The target was a flavodoxin domain-containing protein from Eubacteriales.

Target sequence: MKENIMKSIILYGSKYGTTKQYAEEFSRRTGIKVHSYTEVKNLSEYDTVIYFGSLYAGGVTGLPKTAKRLAGDGTQRLVIITVGLASPADKANADHIKESIRKQIPADIFQKADIMHLRGGIDYQKLHVTHRLMMKLFYNQLKKQPEQARSAETQAIIDTYNQTVNFVDFDSLTPVAELLHLL

Starting minibinder sequence: DLEEFQELFDRFAAYFEINGEEFEEFKRMFKELAEEAEKTGDKEEAEFFKKILKFITKEFRRHKKEDILQ

Predicted starting complex, target first:
Amino acid sequence: MKENIMKSIILYGSKYGTTKQYAEEFSRRTGIKVHSYTEVKNLSEYDTVIYFGSLYAGGVTGLPKTAKRLAGDGTQRLVIITVGLASPADKANADHIKESIRKQIPADIFQKADIMHLRGGIDYQKLHVTHRLMMKLFYNQLKKQPEQARSAETQAIIDTYNQTVNFVDFDSLTPVAELLHLL
Amino acid sequence: DLEEFQELFDRFAAYFEINGEEFEEFKRMFKELAEEAEKTGDKEEAEFFKKILKFITKEFRRHKKEDILQ
């Protein structure tokens, strides 16, 4: 039996639901238990923390709080899996996301973390009214930025506003499982 | 979930440096949602929106206080 299954945890921080879908599918494939990051306040007992987080302007949802709940002694593995609307194949996008993560968490945690990027989706017609309202406010604020200053994720939010898009591809979880030796 | 909304709102407010007029717009929107939930008899939804409204009102007061201190 693999040691990671007994001491690993999957967490998610989701706004659109597709981050949760990825985390739950990964849990189904690996047998590792999954929780919302809000449900687990102390992570010091886990060897490996696998965090699925939605990308929003300014970083990854729930990542600072999750990092603070680690033991802080350098013994834990953190795997950060971002879920965004822009293509992760774009190197400039991947570099921008990585820089955002570097600013969100302590440097010693960042240096040791594994970071992977997935592409999600959003369906404005299915959003709870509070989330739809926040996305309207995000959209209005993001459009104020000059086009050349916009990140790929910012531009993707603008381009997909009030639409239904779905780039979820569960095959993209295979490299994540390979990284963790959980085939 | 209220905690996830609070984190999202805090991040939004910090990132965009929203002002008092924008806070008033947020308050108005959630007040209307709470009133509509009460009219439809959805007590759980109404209570949720009232908790959000209380949180946003607290954040608005905090931003006003910081403005005075500067």

All structures and binding changes described here were computed, not measured.

The first variant carried E7K, in binder helix 1, and the model indicated a weaker interface than that of the starting design. The mutation reversed a charge, but neither protein could be placed reliably on the target, so no contact explained the difference. The starting design remained the reference, the best design so far.

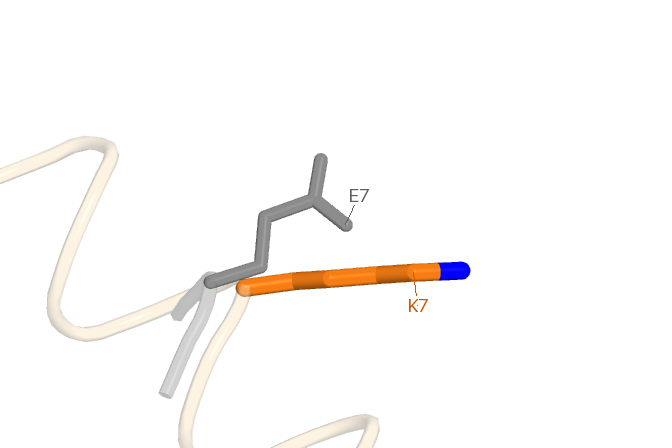
E7K is shown with the old binder laid onto the new pose and no target residue close enough to draw; in the close-ups, old side chains are gray, new ones orange and target residues blue. Here and below, any dashes link polar atoms that lie close in one sampled model; only those that persist from model to model count as bonds in the text.

The F26Y/F48H variant, set against the reference, was predicted to be a stronger binder. A well-defined complex now emerged. In binder helix 2, Y26 lay against target L137 and hydrogen-bonded to target Q141, while H48 in helix 3 hydrogen-bonded to target T130. Both mutations added polar groups that might have helped orient the binder, although their contributions could not be separated. This variant became the reference.

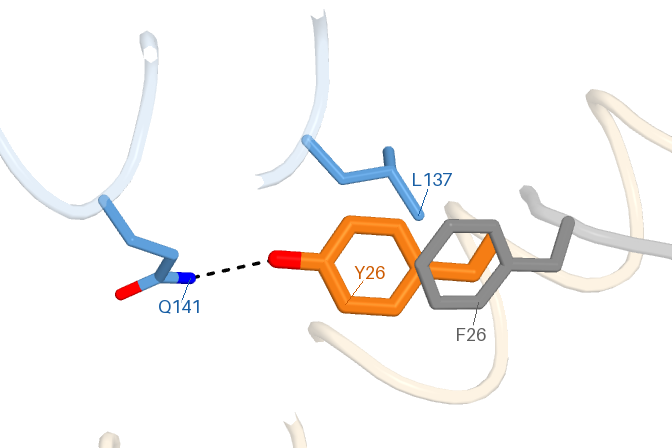
F26Y is shown with target L137 and Q141.

The F16Y/E22D/F49W variant was scored next, and its predicted binding was far worse. In the reference, the binder's loop residue F16 rested against target F138, Q141 and L142, and F49 in helix 3 against target V129. Binder E22, in helix 2, made a hydrogen bond to target Q141 and a salt bridge to target K144. The variant had no dependable placement. Larger rings may have crowded these surfaces, or the shorter aspartate may have fallen short of its partners. The mutations were discarded.

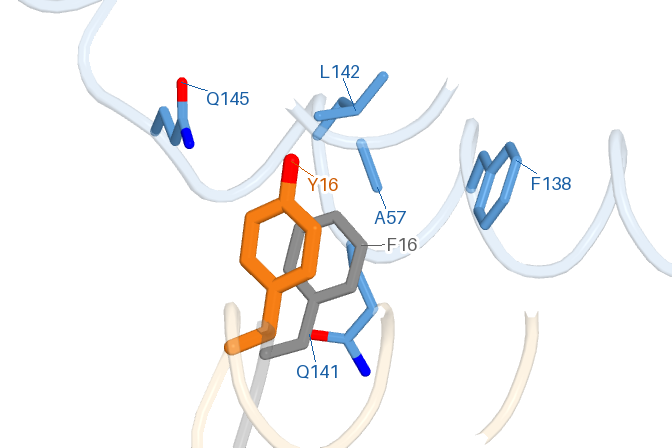
F16Y is shown with target A57, F138, Q141, L142 and Q145.

The binder bearing D1W, E3K and F9N was expected to hold the target far less well than the reference, and was dropped. At the binder's N terminus, D1 had hydrogen-bonded to target T38. In helix 1, E3 had touched T38 and formed salt bridges with target K41, K65 and R69, while F9 had met target M134. The model no longer settled on a complex. Lysine facing three positive residues was a plausible cause, but a hydrogen bond and a nonpolar contact were sacrificed alongside it.

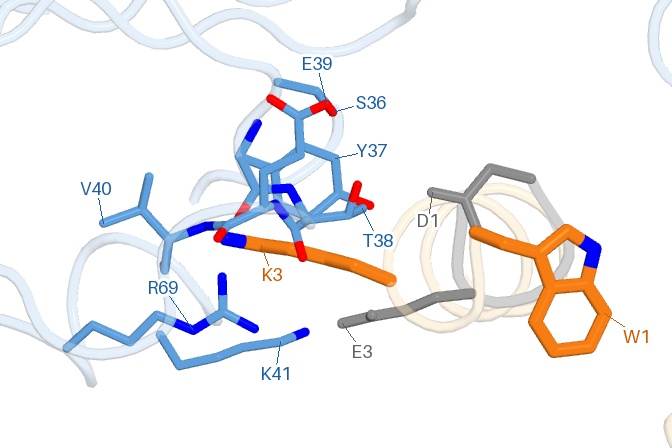
E3K and D1W are shown on the earlier design's pose, with target S36 through K41 and R69.

According to the model, D1L with Y15W greatly weakened the interface. The binder's position again became uncertain. Its leucine side chain could not reproduce the hydrogen bond from D1 to target T38. In helix 1, binder Y15 had lain over target A57 and G58, a loop surface close to the backbone that might not accommodate tryptophan. Either mutation could have been responsible, and neither was kept.

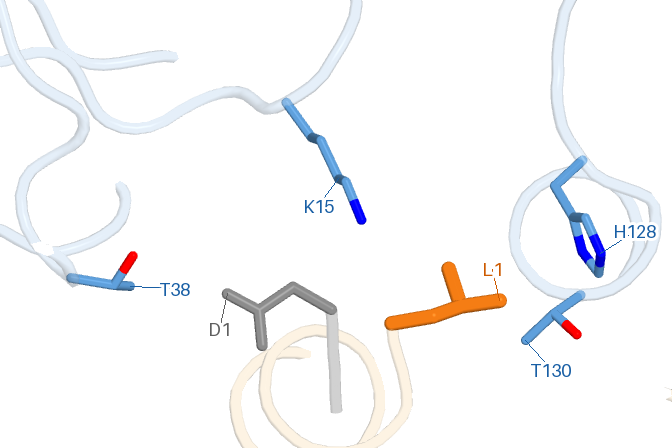
D1L is shown with target K15, T38, H128 and T130.

Compared with the reference, the F12Y/E22L variant was a much weaker binder in the prediction and was set aside. Binder F12, in helix 1, had nestled among target M134, L137, F138 and Q141, mostly nonpolar surroundings in which an added hydroxyl might be awkward. Leucine at binder position 22 could offer neither the hydrogen bond to target Q141 nor the salt bridge to target K144. With no reliable structure for the variant, the two effects could not be distinguished.

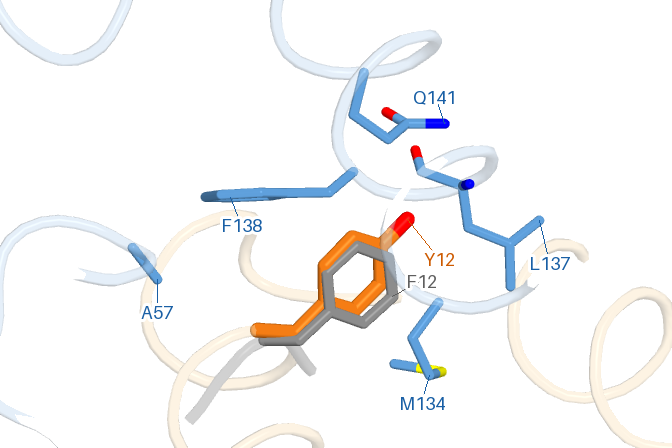
F12Y is shown with target A57, M134, L137, F138 and Q141.

When L8I, Y26F and M29E were assessed together, the computed binding was better. In binder helix 1, I8 kept the leucine's contacts with target Y56 and M134 and added T61. In helix 2, restoring F26 gave up the hydrogen bond to target Q141 but extended its nonpolar contact from target L137 to L133 and M134. Binder E29 kept the methionine's contact with target L133, lost L137 and formed a salt bridge with target K136.

Elsewhere, binder F30 reached target T130, while binder F12 lost target M134 and binder L33 lost target L133. The gain may have come from closer packing, charge pairing or both. All three mutations entered the reference, showing that tyrosine at position 26 was not required for a well-defined complex.

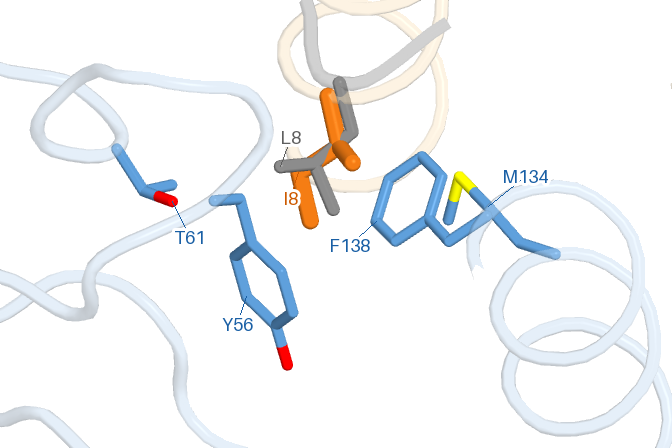
L8I is shown with target Y56, T61, M134 and F138.

With F9M, E29R and L33F, the binder was predicted to adhere far more poorly than the reference. Binder F9 had only grazed target M134, and L33 in helix 2 had rested on target V129. Binder E29 had lain against target L133 and paired with K136, a lysine that arginine would be expected to repel. That repulsion or either change in shape might explain why no convincing complex remained. The reference was unchanged.

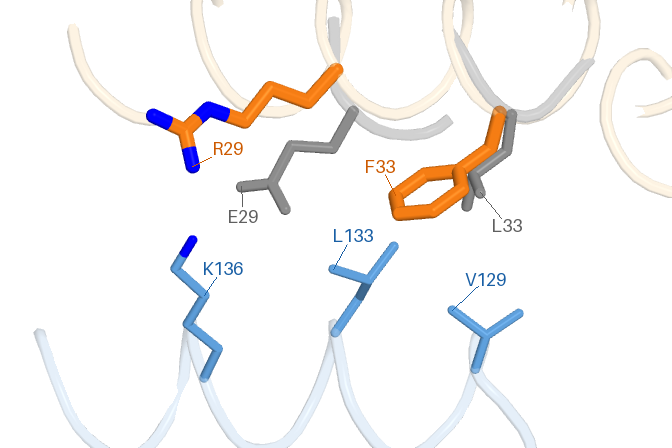
E29R and L33F are shown on the earlier design's pose, with target V129, L133 and K136.

The model indicated that F12G strengthened the interface. Binder F12 had contacted target L137, F138 and Q141, whereas glycine merely brushed target A57 and F138. Meanwhile, binder F49 gained a contact with target T130. Removing an interface ring usually costs binding, and glycine tends to destabilize helices, so the local contacts did not explain the result. Perhaps the freed space let the binder settle more comfortably. F12G was carried forward.

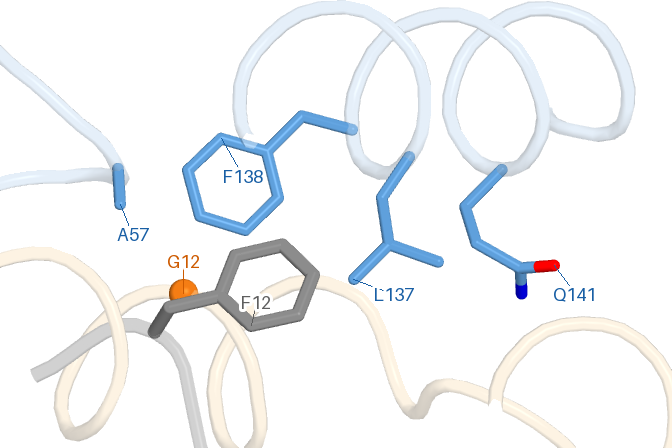
F12G is shown with target A57, L137, F138 and Q141.

The E7L variant, measured against the reference only in the model, was a far weaker binder and was rejected. In helix 1, binder E7 had hydrogen-bonded to target Y37 and to the backbone of target G62. A leucine side chain could make neither bond, which probably accounted for the loss of a dependable binding orientation.

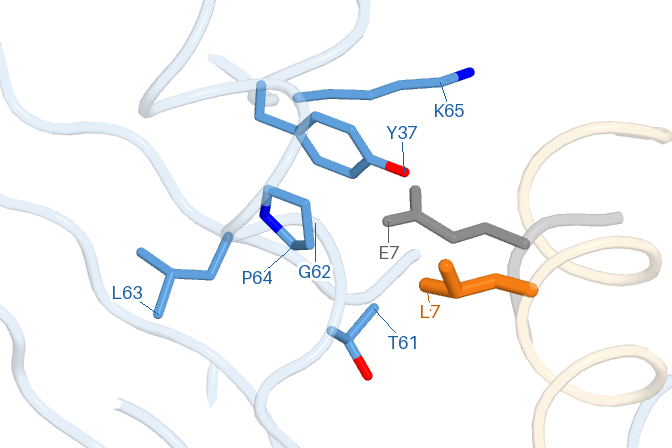
E7L is shown with target Y37 and T61 through K65.

The F26I variant was evaluated, and its predicted binding was judged far worse. The complex persisted, but where binder F26 had spanned target L133, M134 and L137, isoleucine reached only L137. Binder F49 also lost target T130. Hydrophobicity alone apparently did not suffice, since the smaller, branched side chain covered less of the target helix. Phenylalanine was retained.

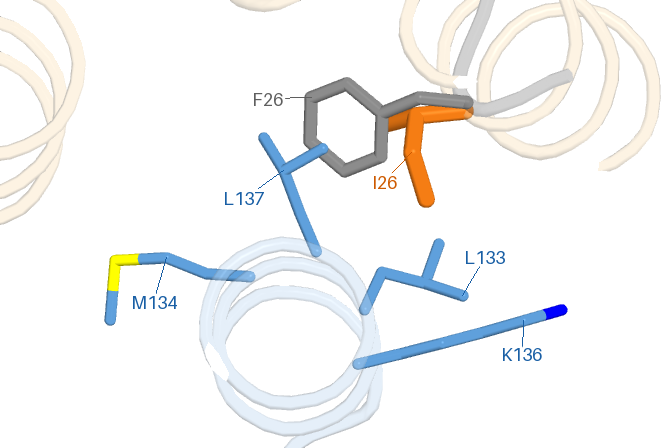
F26I is shown with target L133, M134, K136 and L137.

The binder bearing E7N was expected to bind far less tightly than the reference. It could not be positioned with confidence, so the bonds from binder E7 to target Y37 and the G62 backbone had no identifiable replacements. Asparagine can form hydrogen bonds, but is shorter and uncharged. Together with the lysine and leucine variants, this suggested a need for glutamate's reach, its charge or both, and E7 stayed.

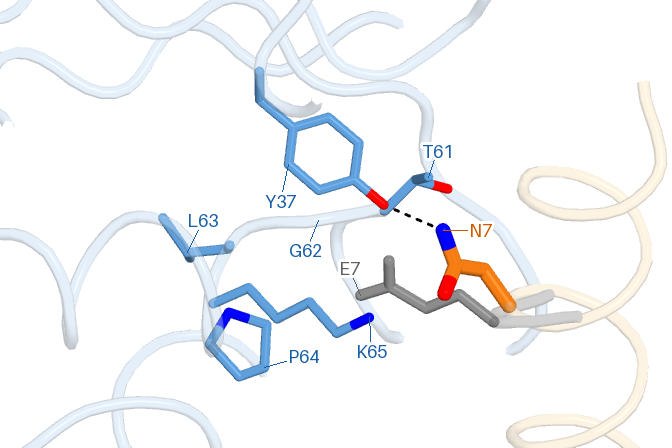
E7N is shown with target Y37 and T61 through K65.

In the model, F9M on its own sharply weakened the interface. Binder M9 still contacted target M134, as phenylalanine had. Elsewhere, binder E45 and H48 gained hydrogen bonds to target H128 and T130 respectively, binder F49 exchanged T130 for H128, and binder F16 lost target A57. These shifts did not clearly explain so large a decline, although the rigid ring might have helped hold the binder's helices in place. F9 was kept.

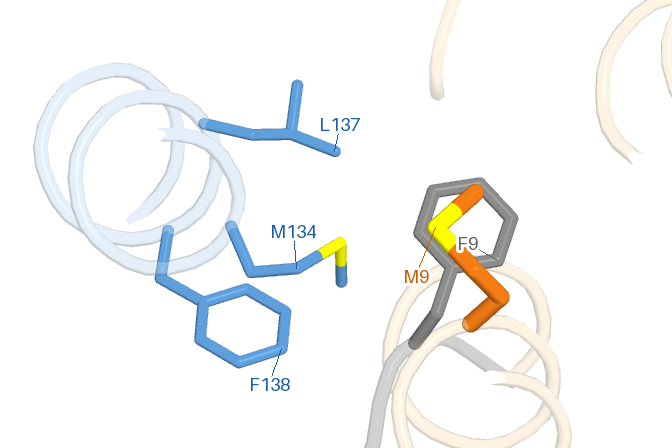
F9M is shown with target M134, L137 and F138.

Set against the reference, the F5Y variant was a weaker predicted binder. In binder helix 1, tyrosine preserved the contacts with target T130 and M134 and added H131. Binder E45 and H48 again gained hydrogen bonds to target H128 and T130. However, binder E3 lost its salt bridges to target K41 and R69, and binder E4 its hydrogen bond to target S14. The hydroxyl may have displaced helix 1, trading valuable polar contacts for lesser ones. The mutation was not adopted.

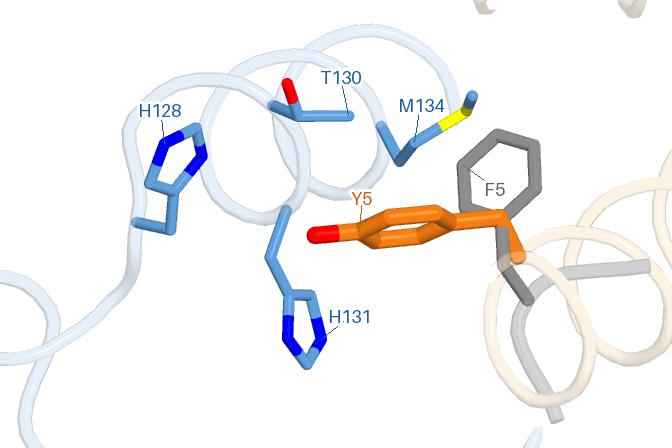
F5Y is shown with target H128, T130, H131 and M134.

The A13L variant was scored against the reference, and its computed binding was better. Binder A13, in helix 1, had only skimmed target F138, and leucine made no persistent contact with the target. Any benefit was presumably indirect, perhaps through packing within the binder. This variant became the reference.

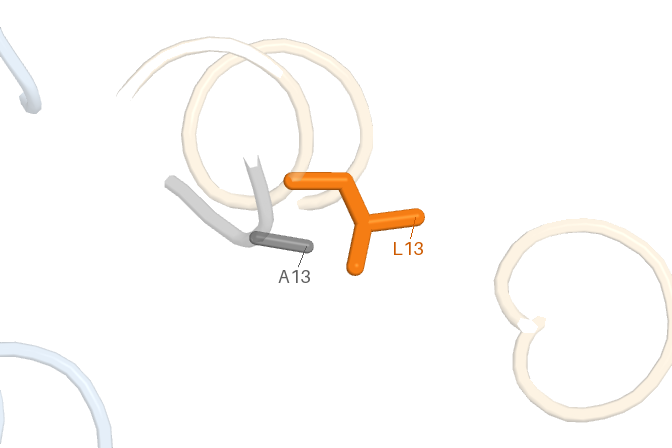
A13L is shown with no target residue close enough to draw.

The best design overall thus carried L8I, F12G, A13L, M29E and F48H. It formed a confidently modelled interface and was predicted to bind far better than the starting design.

Final sequence: DLEEFQEIFDRGLAYFEINGEEFEEFKREFKELAEEAEKTGDKEEAEHFKKILKFITKEFRRHKKEDILQ

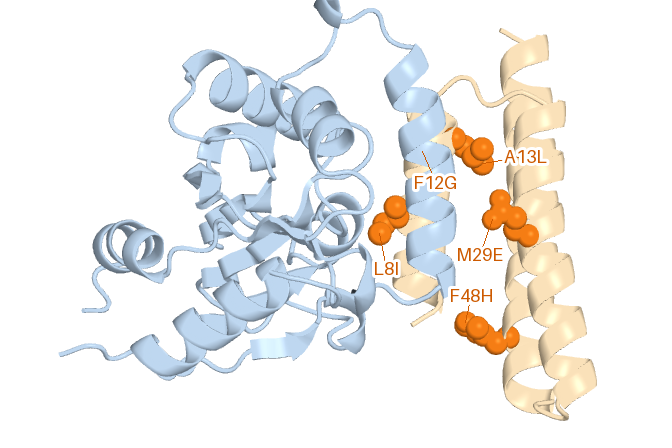
The whole final complex is shown with the target pale blue, the binder pale orange and the side chains that differ from the start as orange spheres.

The predictions favored a nonpolar binder face laid along the target's helical surface from V129 to L142. Binder F5, I8, F16, I18, F26, F30, L33, F49 and I52 supplied it, while R11 and Y15 covered the target loop around A57. Phenylalanine outperformed tyrosine at binder position 5, methionine at 9 and isoleucine at 26. Position 12 did better without its ring, and 13 with leucine.

Around that face, the predictions favored binder glutamates: E3 beside target K41, K65 and R69, E4 at target S14, E7 at target Y37 and K65, E22 at target Q141 and K144, and E29 at target K136. The evidence was firmest for E7, the only one mutated alone. The changes to avoid, on these predictions, were reversing, removing or shortening those acidic side chains and, less certainly, enlarging the rings at binder positions 12, 15, 16 and 49.